# Side-chain substitutions in a nanobody against a DUF1579 protein

The target was a DUF1579 domain-containing protein from Cytophagales.

Target sequence: MKNLLLICILLGSVSPANAQETSNPAIEKLAFLEGKWTGPAWISLGPNNSKTLTQKEDVQLMLNKNVLHVEGIGSENGKVLFHALGIISYNKQTEKYNFRAYRETGLSVDAYFIPKGEKWIEWGFDIGNGAKVKYNIRINEKGQWHEVGEFSPDGNKWYKNFEMTLDKTI

Starting nanobody, numbered sequentially along the chain: QVQLQESGGGLVQAGGSLRLSCAASGNTLDLTLLGWYRQAPGKEREFVAAIPASGIAGYADSVKGRFTISRDNAKNTVYLQMNSLKPEDTAVYYCASILSNYWGQGTQVTVSS

Every structure here was modelled, so each effect on binding is a prediction rather than a measurement.

## 1. D30N

We began in the binder's CDR1, where D30 formed a salt bridge with target R103 but also lay near the negatively charged E104. Given D30N, predicted binding stayed about level. The asparagine hydrogen-bonded to R103, so giving up an attraction and a repulsion together may have been an even trade. The starting design remained our reference, the best design so far.

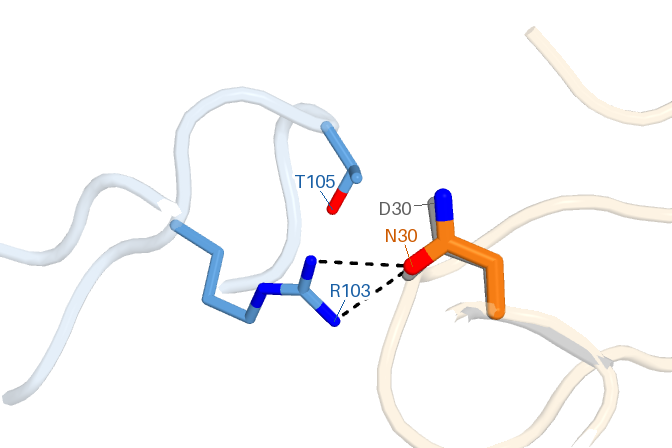
D30N near target R103 and T105, with the old side chain in gray, the new one in orange and target residues in blue. Throughout, dashed lines are the polar contacts of just the one model drawn; only those that persist from model to model count as bonds in the text.

## 2. S100H

Over in CDR3, binder S100 rested against target T105 and hydrogen-bonded to it through the backbone. Once S100H was in the sequence, computed affinity was higher. The histidine formed a hydrogen bond with target R103, while binder L99 met target V133 and binder N101 bonded to the backbone of target S108. Some contacts were lost, but the larger polar side chain seemed to seat the loop better. This mutant became the reference.

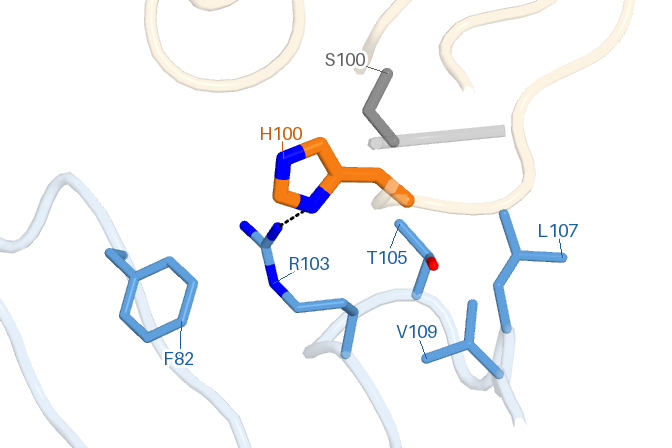
S100H with target F82, R103, T105, L107 and V109.

## 3. I56V

What about a smaller side chain in CDR2? Binder I56 leaned on the ring of target Y159. In the model, I56V pushed binding sharply downward. Valine hardly reached Y159, and the whole nanobody moved, breaking the hydrogen bond from its framework Y37 to the backbone of target I127. That rearrangement probably mattered more than the missing methyl group itself. We kept isoleucine.

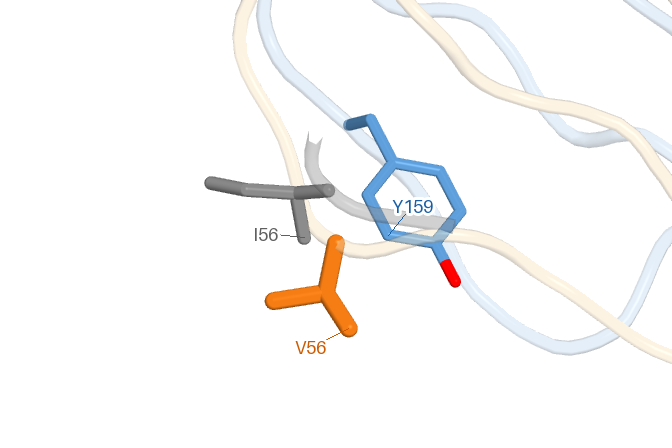
I56V beside target Y159, with the two models superimposed.

## 4. N101Q

Back in CDR3, binder N101 held that hydrogen bond to the backbone of target S108. The mutant bearing N101Q was predicted to stick less well than the reference. Glutamine lay against target V109, but the bond was gone. It offers the same amide on a longer stem, which suggested that reach mattered here. Asparagine stayed.

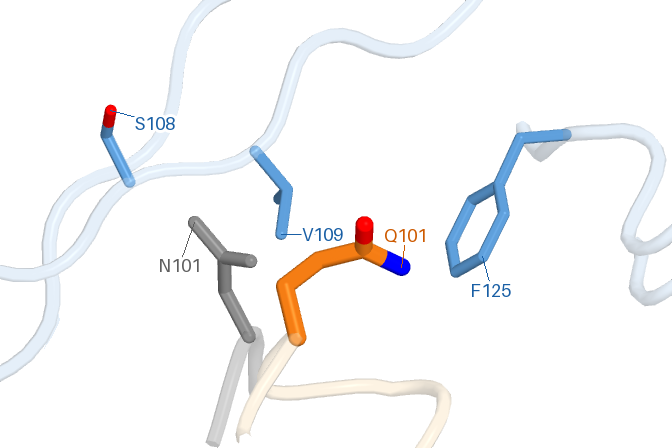
N101Q with target S108, V109 and F125.

## 5. I98Y

Binder I98, also in CDR3, made a hydrophobic contact with target I127. With I98Y, the complex was expected to form far less readily. Tyrosine gave up that contact and only grazed target F125, and binder Y37 lost its bond to the I127 backbone. A broad ring with a polar tip apparently fitted poorly where a compact aliphatic group had sat, and the reference stood.

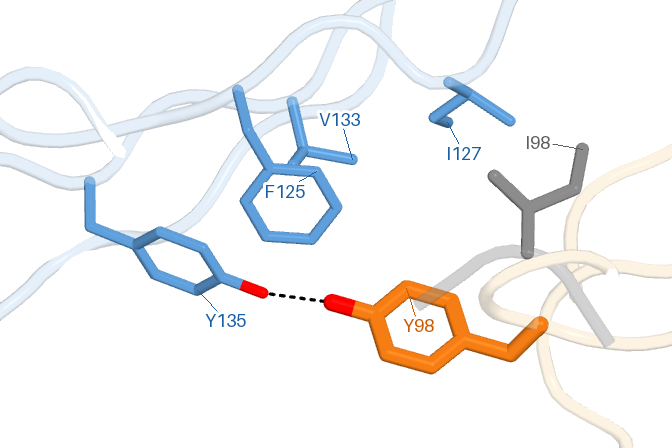
I98Y among target F125, I127, V133 and Y135.

## 6. N101D

We returned to binder N101 and its bond to the backbone of target S108. In this model, N101D appeared to leave the nanobody much worse at binding. Aspartate touched target L107 and lost the bond. It matches asparagine in size but cannot donate a hydrogen bond, and it brought a charge beside a hydrophobic residue. Taken with glutamine, this suggested that both length and chemistry counted, and N101 was retained.

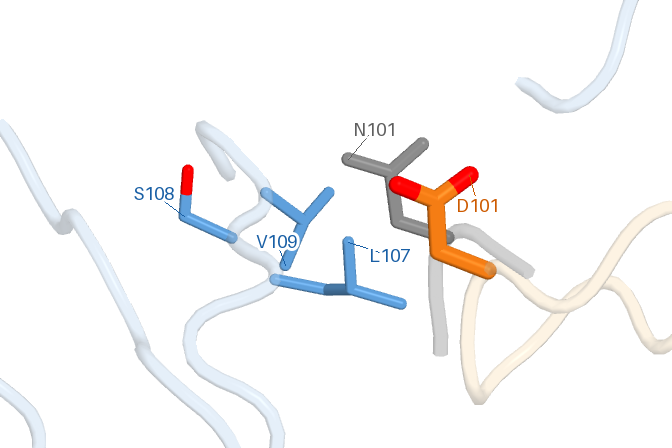
N101D with target L107, S108 and V109.

## 7. L29V

In CDR1, binder L29 nestled against target L53 and L81. Given L29V, predicted binding rose. Valine kept L81 and traded L53 for I43, while binder N27 settled against target L81 and binder H100 against target R103. The shorter side chain may have let the surrounding residues sit closer in this particular design. We carried L29V forward, together with S100H, as the reference.

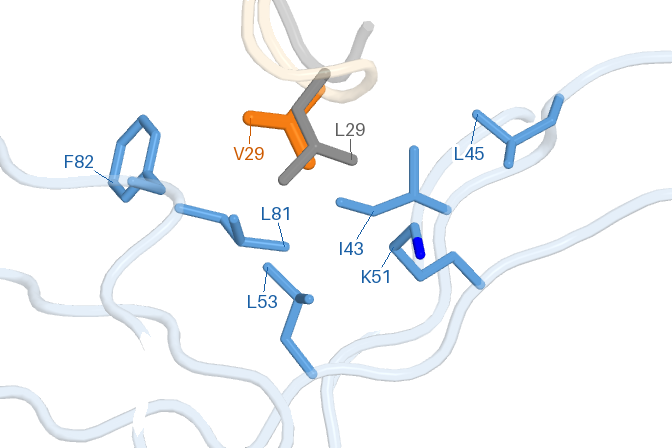
L29V with target I43, L45, K51, L53, L81 and F82.

## 8. I56V

Here the I56V substitution came up on the updated reference, in which binder I56 contacted target P153 and Y159. Once it was in the sequence, computed affinity was essentially unchanged. This time valine held both partners, although binder H100 eased away from target T105. So the earlier penalty seemed to depend on the surrounding sequence and the pose it adopted. With nothing gained, the reference kept I56.

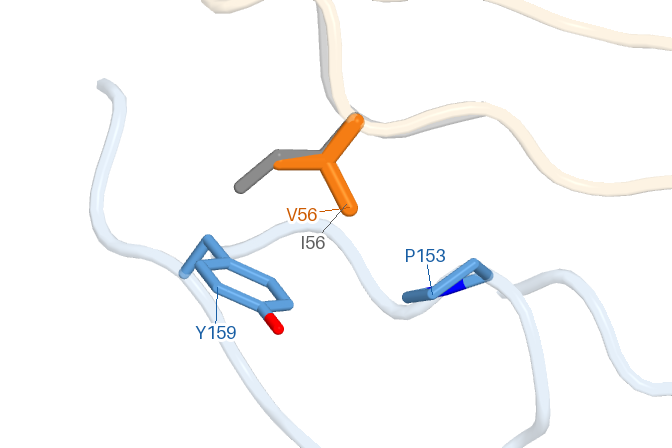
I56V with target P153 and Y159.

## 9. L99D

Binder L99, in CDR3, lay against target F125 and V133. Basically, L99D pushed modelled binding downward. Aspartate only skimmed target V109, F125 and Y135, and the neighbouring binder H100 lost its hydrogen bond to target T105. A carboxylate is costly to strip of water, and this largely hydrophobic patch probably offered little in return. Leucine stayed.

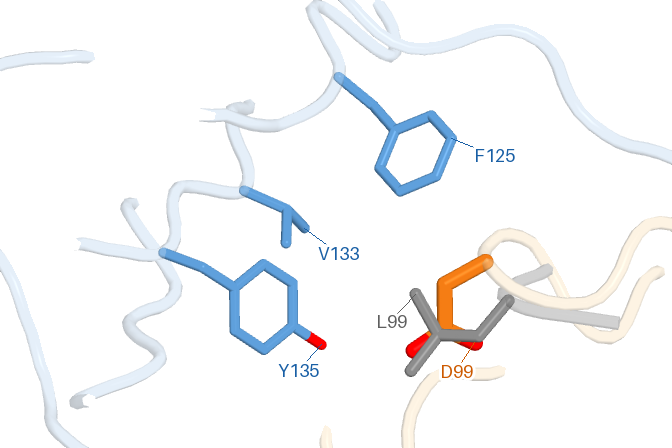
L99D facing target F125, V133 and Y135.

## 10. T32V

Binder T32, in CDR1, just brushed target I43, S44 and L45. The mutant bearing T32V was predicted to hold the target less well than the reference. Swapping the hydroxyl for a methyl group brought those residues no closer, while over in CDR3, binder H100 lost its hold on target T105. The local contacts did not explain that distant change. We kept threonine.

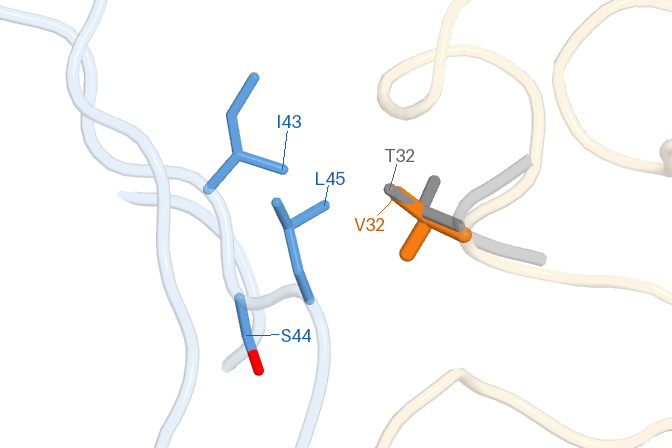
T32V alongside target I43, S44 and L45.

## 11. G58W

Next came binder G58 in CDR2, at the very fringe of target F151 and P153. With G58W, the complex was expected to form much less readily. The model could not place the nanobody reliably, so there were no new contacts to trust. Tryptophan may have been too bulky, or the backbone may have needed glycine's flexibility. The substitution was dropped.

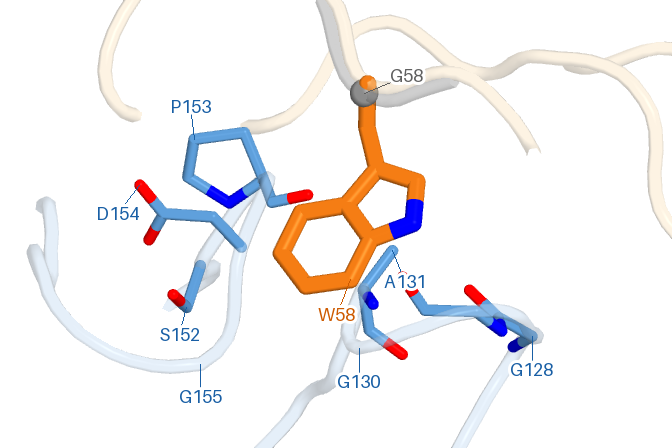
G58W in superimposed models, with target G128 to A131 and S152 to G155.

## 12. P52L

Staying in CDR2, binder P52 sat against the ring of target F151. In this model, P52L appeared to leave the nanobody better at binding. Leucine kept F151 and extended to target N161. Binder A50 and I56 also closed in on F151, and framework D61 gained a backbone hydrogen bond with target N129. The likely benefit was a fuller hydrophobic cover over that aromatic ring. P52L joined S100H and L29V in the reference.

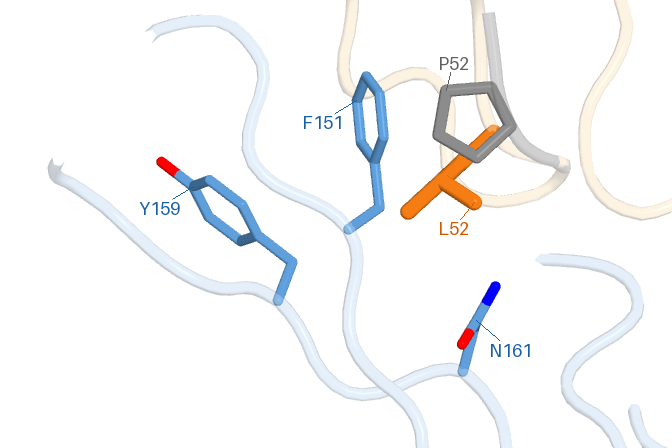
P52L with target F151, Y159 and N161.

## 13. G58I

Binder G58, only faintly in touch with target F151 and P153, next became isoleucine. Given G58I, predicted binding dropped steeply. The new side chain did reach target P153 and Y159, but the nanobody sat differently, and its Y37 and F47 lost their grip on target I127. As with tryptophan, added bulk seemed to cost more than it offered. Glycine remained.

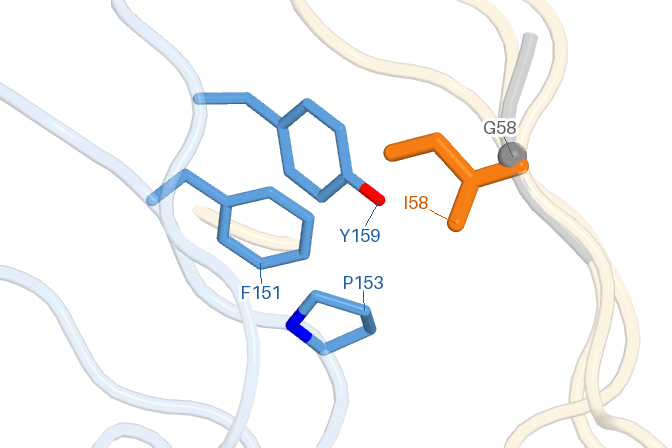
G58I near target F151, P153 and Y159, with the two models superimposed.

## 14. I56L

By now, binder I56 touched target F151, P153 and Y159. Once I56L was in the sequence, computed affinity was lower. Leucine touched the very same residues, so the contacts alone gave no explanation. Isoleucine and valine both branch near the backbone, and that shape may have helped, though valine had been tolerated in only one setting. The reference was unchanged.

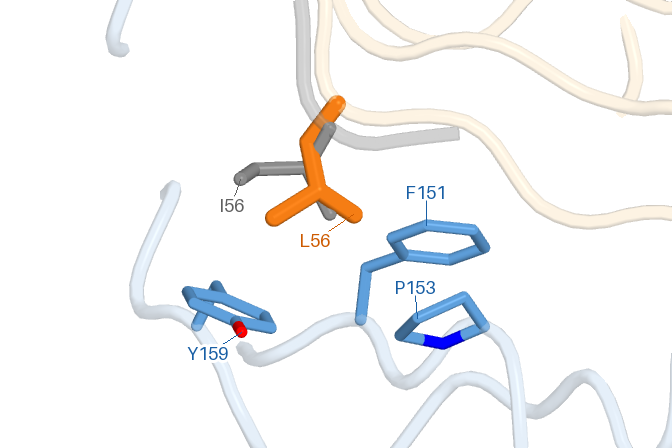
I56L with target F151, P153 and Y159.

## 15. H100E

In CDR3, binder H100 hydrogen-bonded to target R103 and T105 and also lay against L107. H100E pushed modelled binding neither up nor down to any real degree. Glutamate formed a salt bridge with R103, which plausibly made up for histidine's broader set of contacts. Both residues engaged that arginine, by different chemistry. Histidine stayed in the reference.

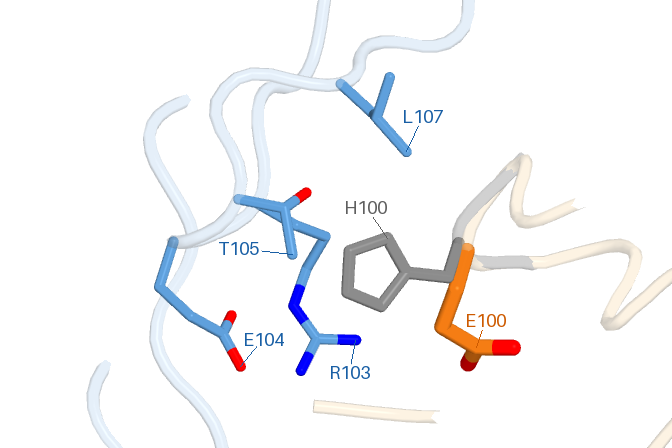
H100E with target R103, E104, T105 and L107.

## 16. V29L

This substitution restored the original leucine in CDR1, where binder V29 contacted target I43 and L81. The mutant bearing V29L was predicted to stick about as well as the reference. Leucine now lay against target I43 and F82, and binder T28 also met I43. Valine's earlier advantage therefore seemed specific to its setting, perhaps because leucine sat differently now that P52L was present. We kept valine.

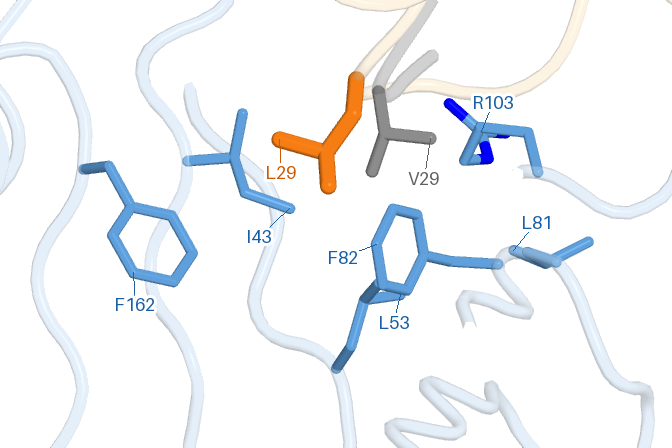
V29L with target I43, L53, L81, F82, R103 and F162.

## 17. L33Y

Binder L33, in CDR1, was another of the side chains resting on target F151. With L33Y, the complex was expected to form far less readily, and the model found no dependable arrangement for it. With CDR2 already gathered around F151, there may have been no room for a rigid ring and its hydroxyl. Leucine was retained.

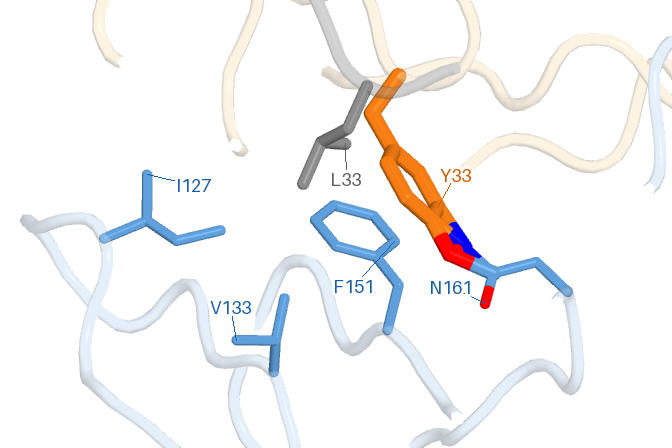
L33Y with target I127, V133, F151 and N161.

## 18. A57M

Binder A57, in CDR2, made only glancing contact with target P153. In this model, A57M appeared to leave the nanobody worse at binding. Methionine engaged P153 no better. Elsewhere, binder Y102 gained a hydrogen bond to target E104, but binder H100 lost contacts with target R103 and T105. Why CDR3 responded was unclear, and alanine stayed.

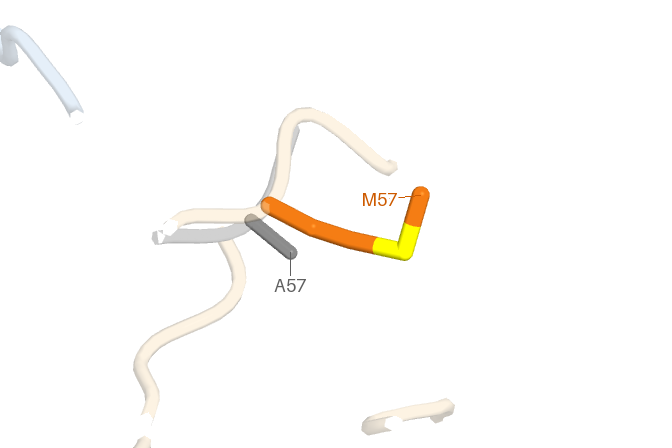
Close-up of the A57M substitution in the binder.

## What this target wants

The best design carried S100H, L29V and P52L. It was predicted to bind far better than the starting nanobody, with a confidently modelled interface.

Final sequence: QVQLQESGGGLVQAGGSLRLSCAASGNTVDLTLLGWYRQAPGKEREFVAAILASGIAGYADSVKGRFTISRDNAKNTVYLQMNSLKPEDTAVYYCASILHNYWGQGTQVTVSS

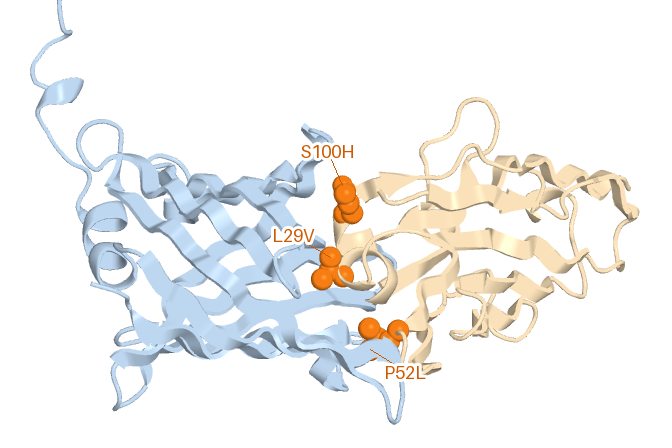
The final complex, with the target in pale blue, the binder in pale orange and side chains that differ from the start as orange spheres.

So what did the predictions favor? First, aliphatic side chains against the target's hydrophobic strands. Binder L33, A50, L52 and I56 surrounded target F151, with I56 also covering P153 and Y159. Binder I98 and L99 met target I127 and V133, and valine or leucine at binder position 29 suited the patch around target I43.

Second, they favored well-placed polar groups. Target R103 accepted aspartate or asparagine at binder position 30, and histidine or glutamate at position 100. Binder position 101 was stricter: only asparagine, among the residues tried, bonded to the backbone of target S108.

Third, they favored keeping the framework seated, with binder Y37 bonded to the backbone of target I127 and binder F47 against I127 through N129. Several of the largest predicted losses came with disruption there.

The changes to avoid were tyrosine at binder positions 33 and 98, aspartate at 99 and 101, and added bulk at 57 and 58. Even the mild T32V and I56L were disfavored. And because positions 29 and 56 responded differently as the design changed, the predictions argued for rechecking each substitution in the sequence that would carry it.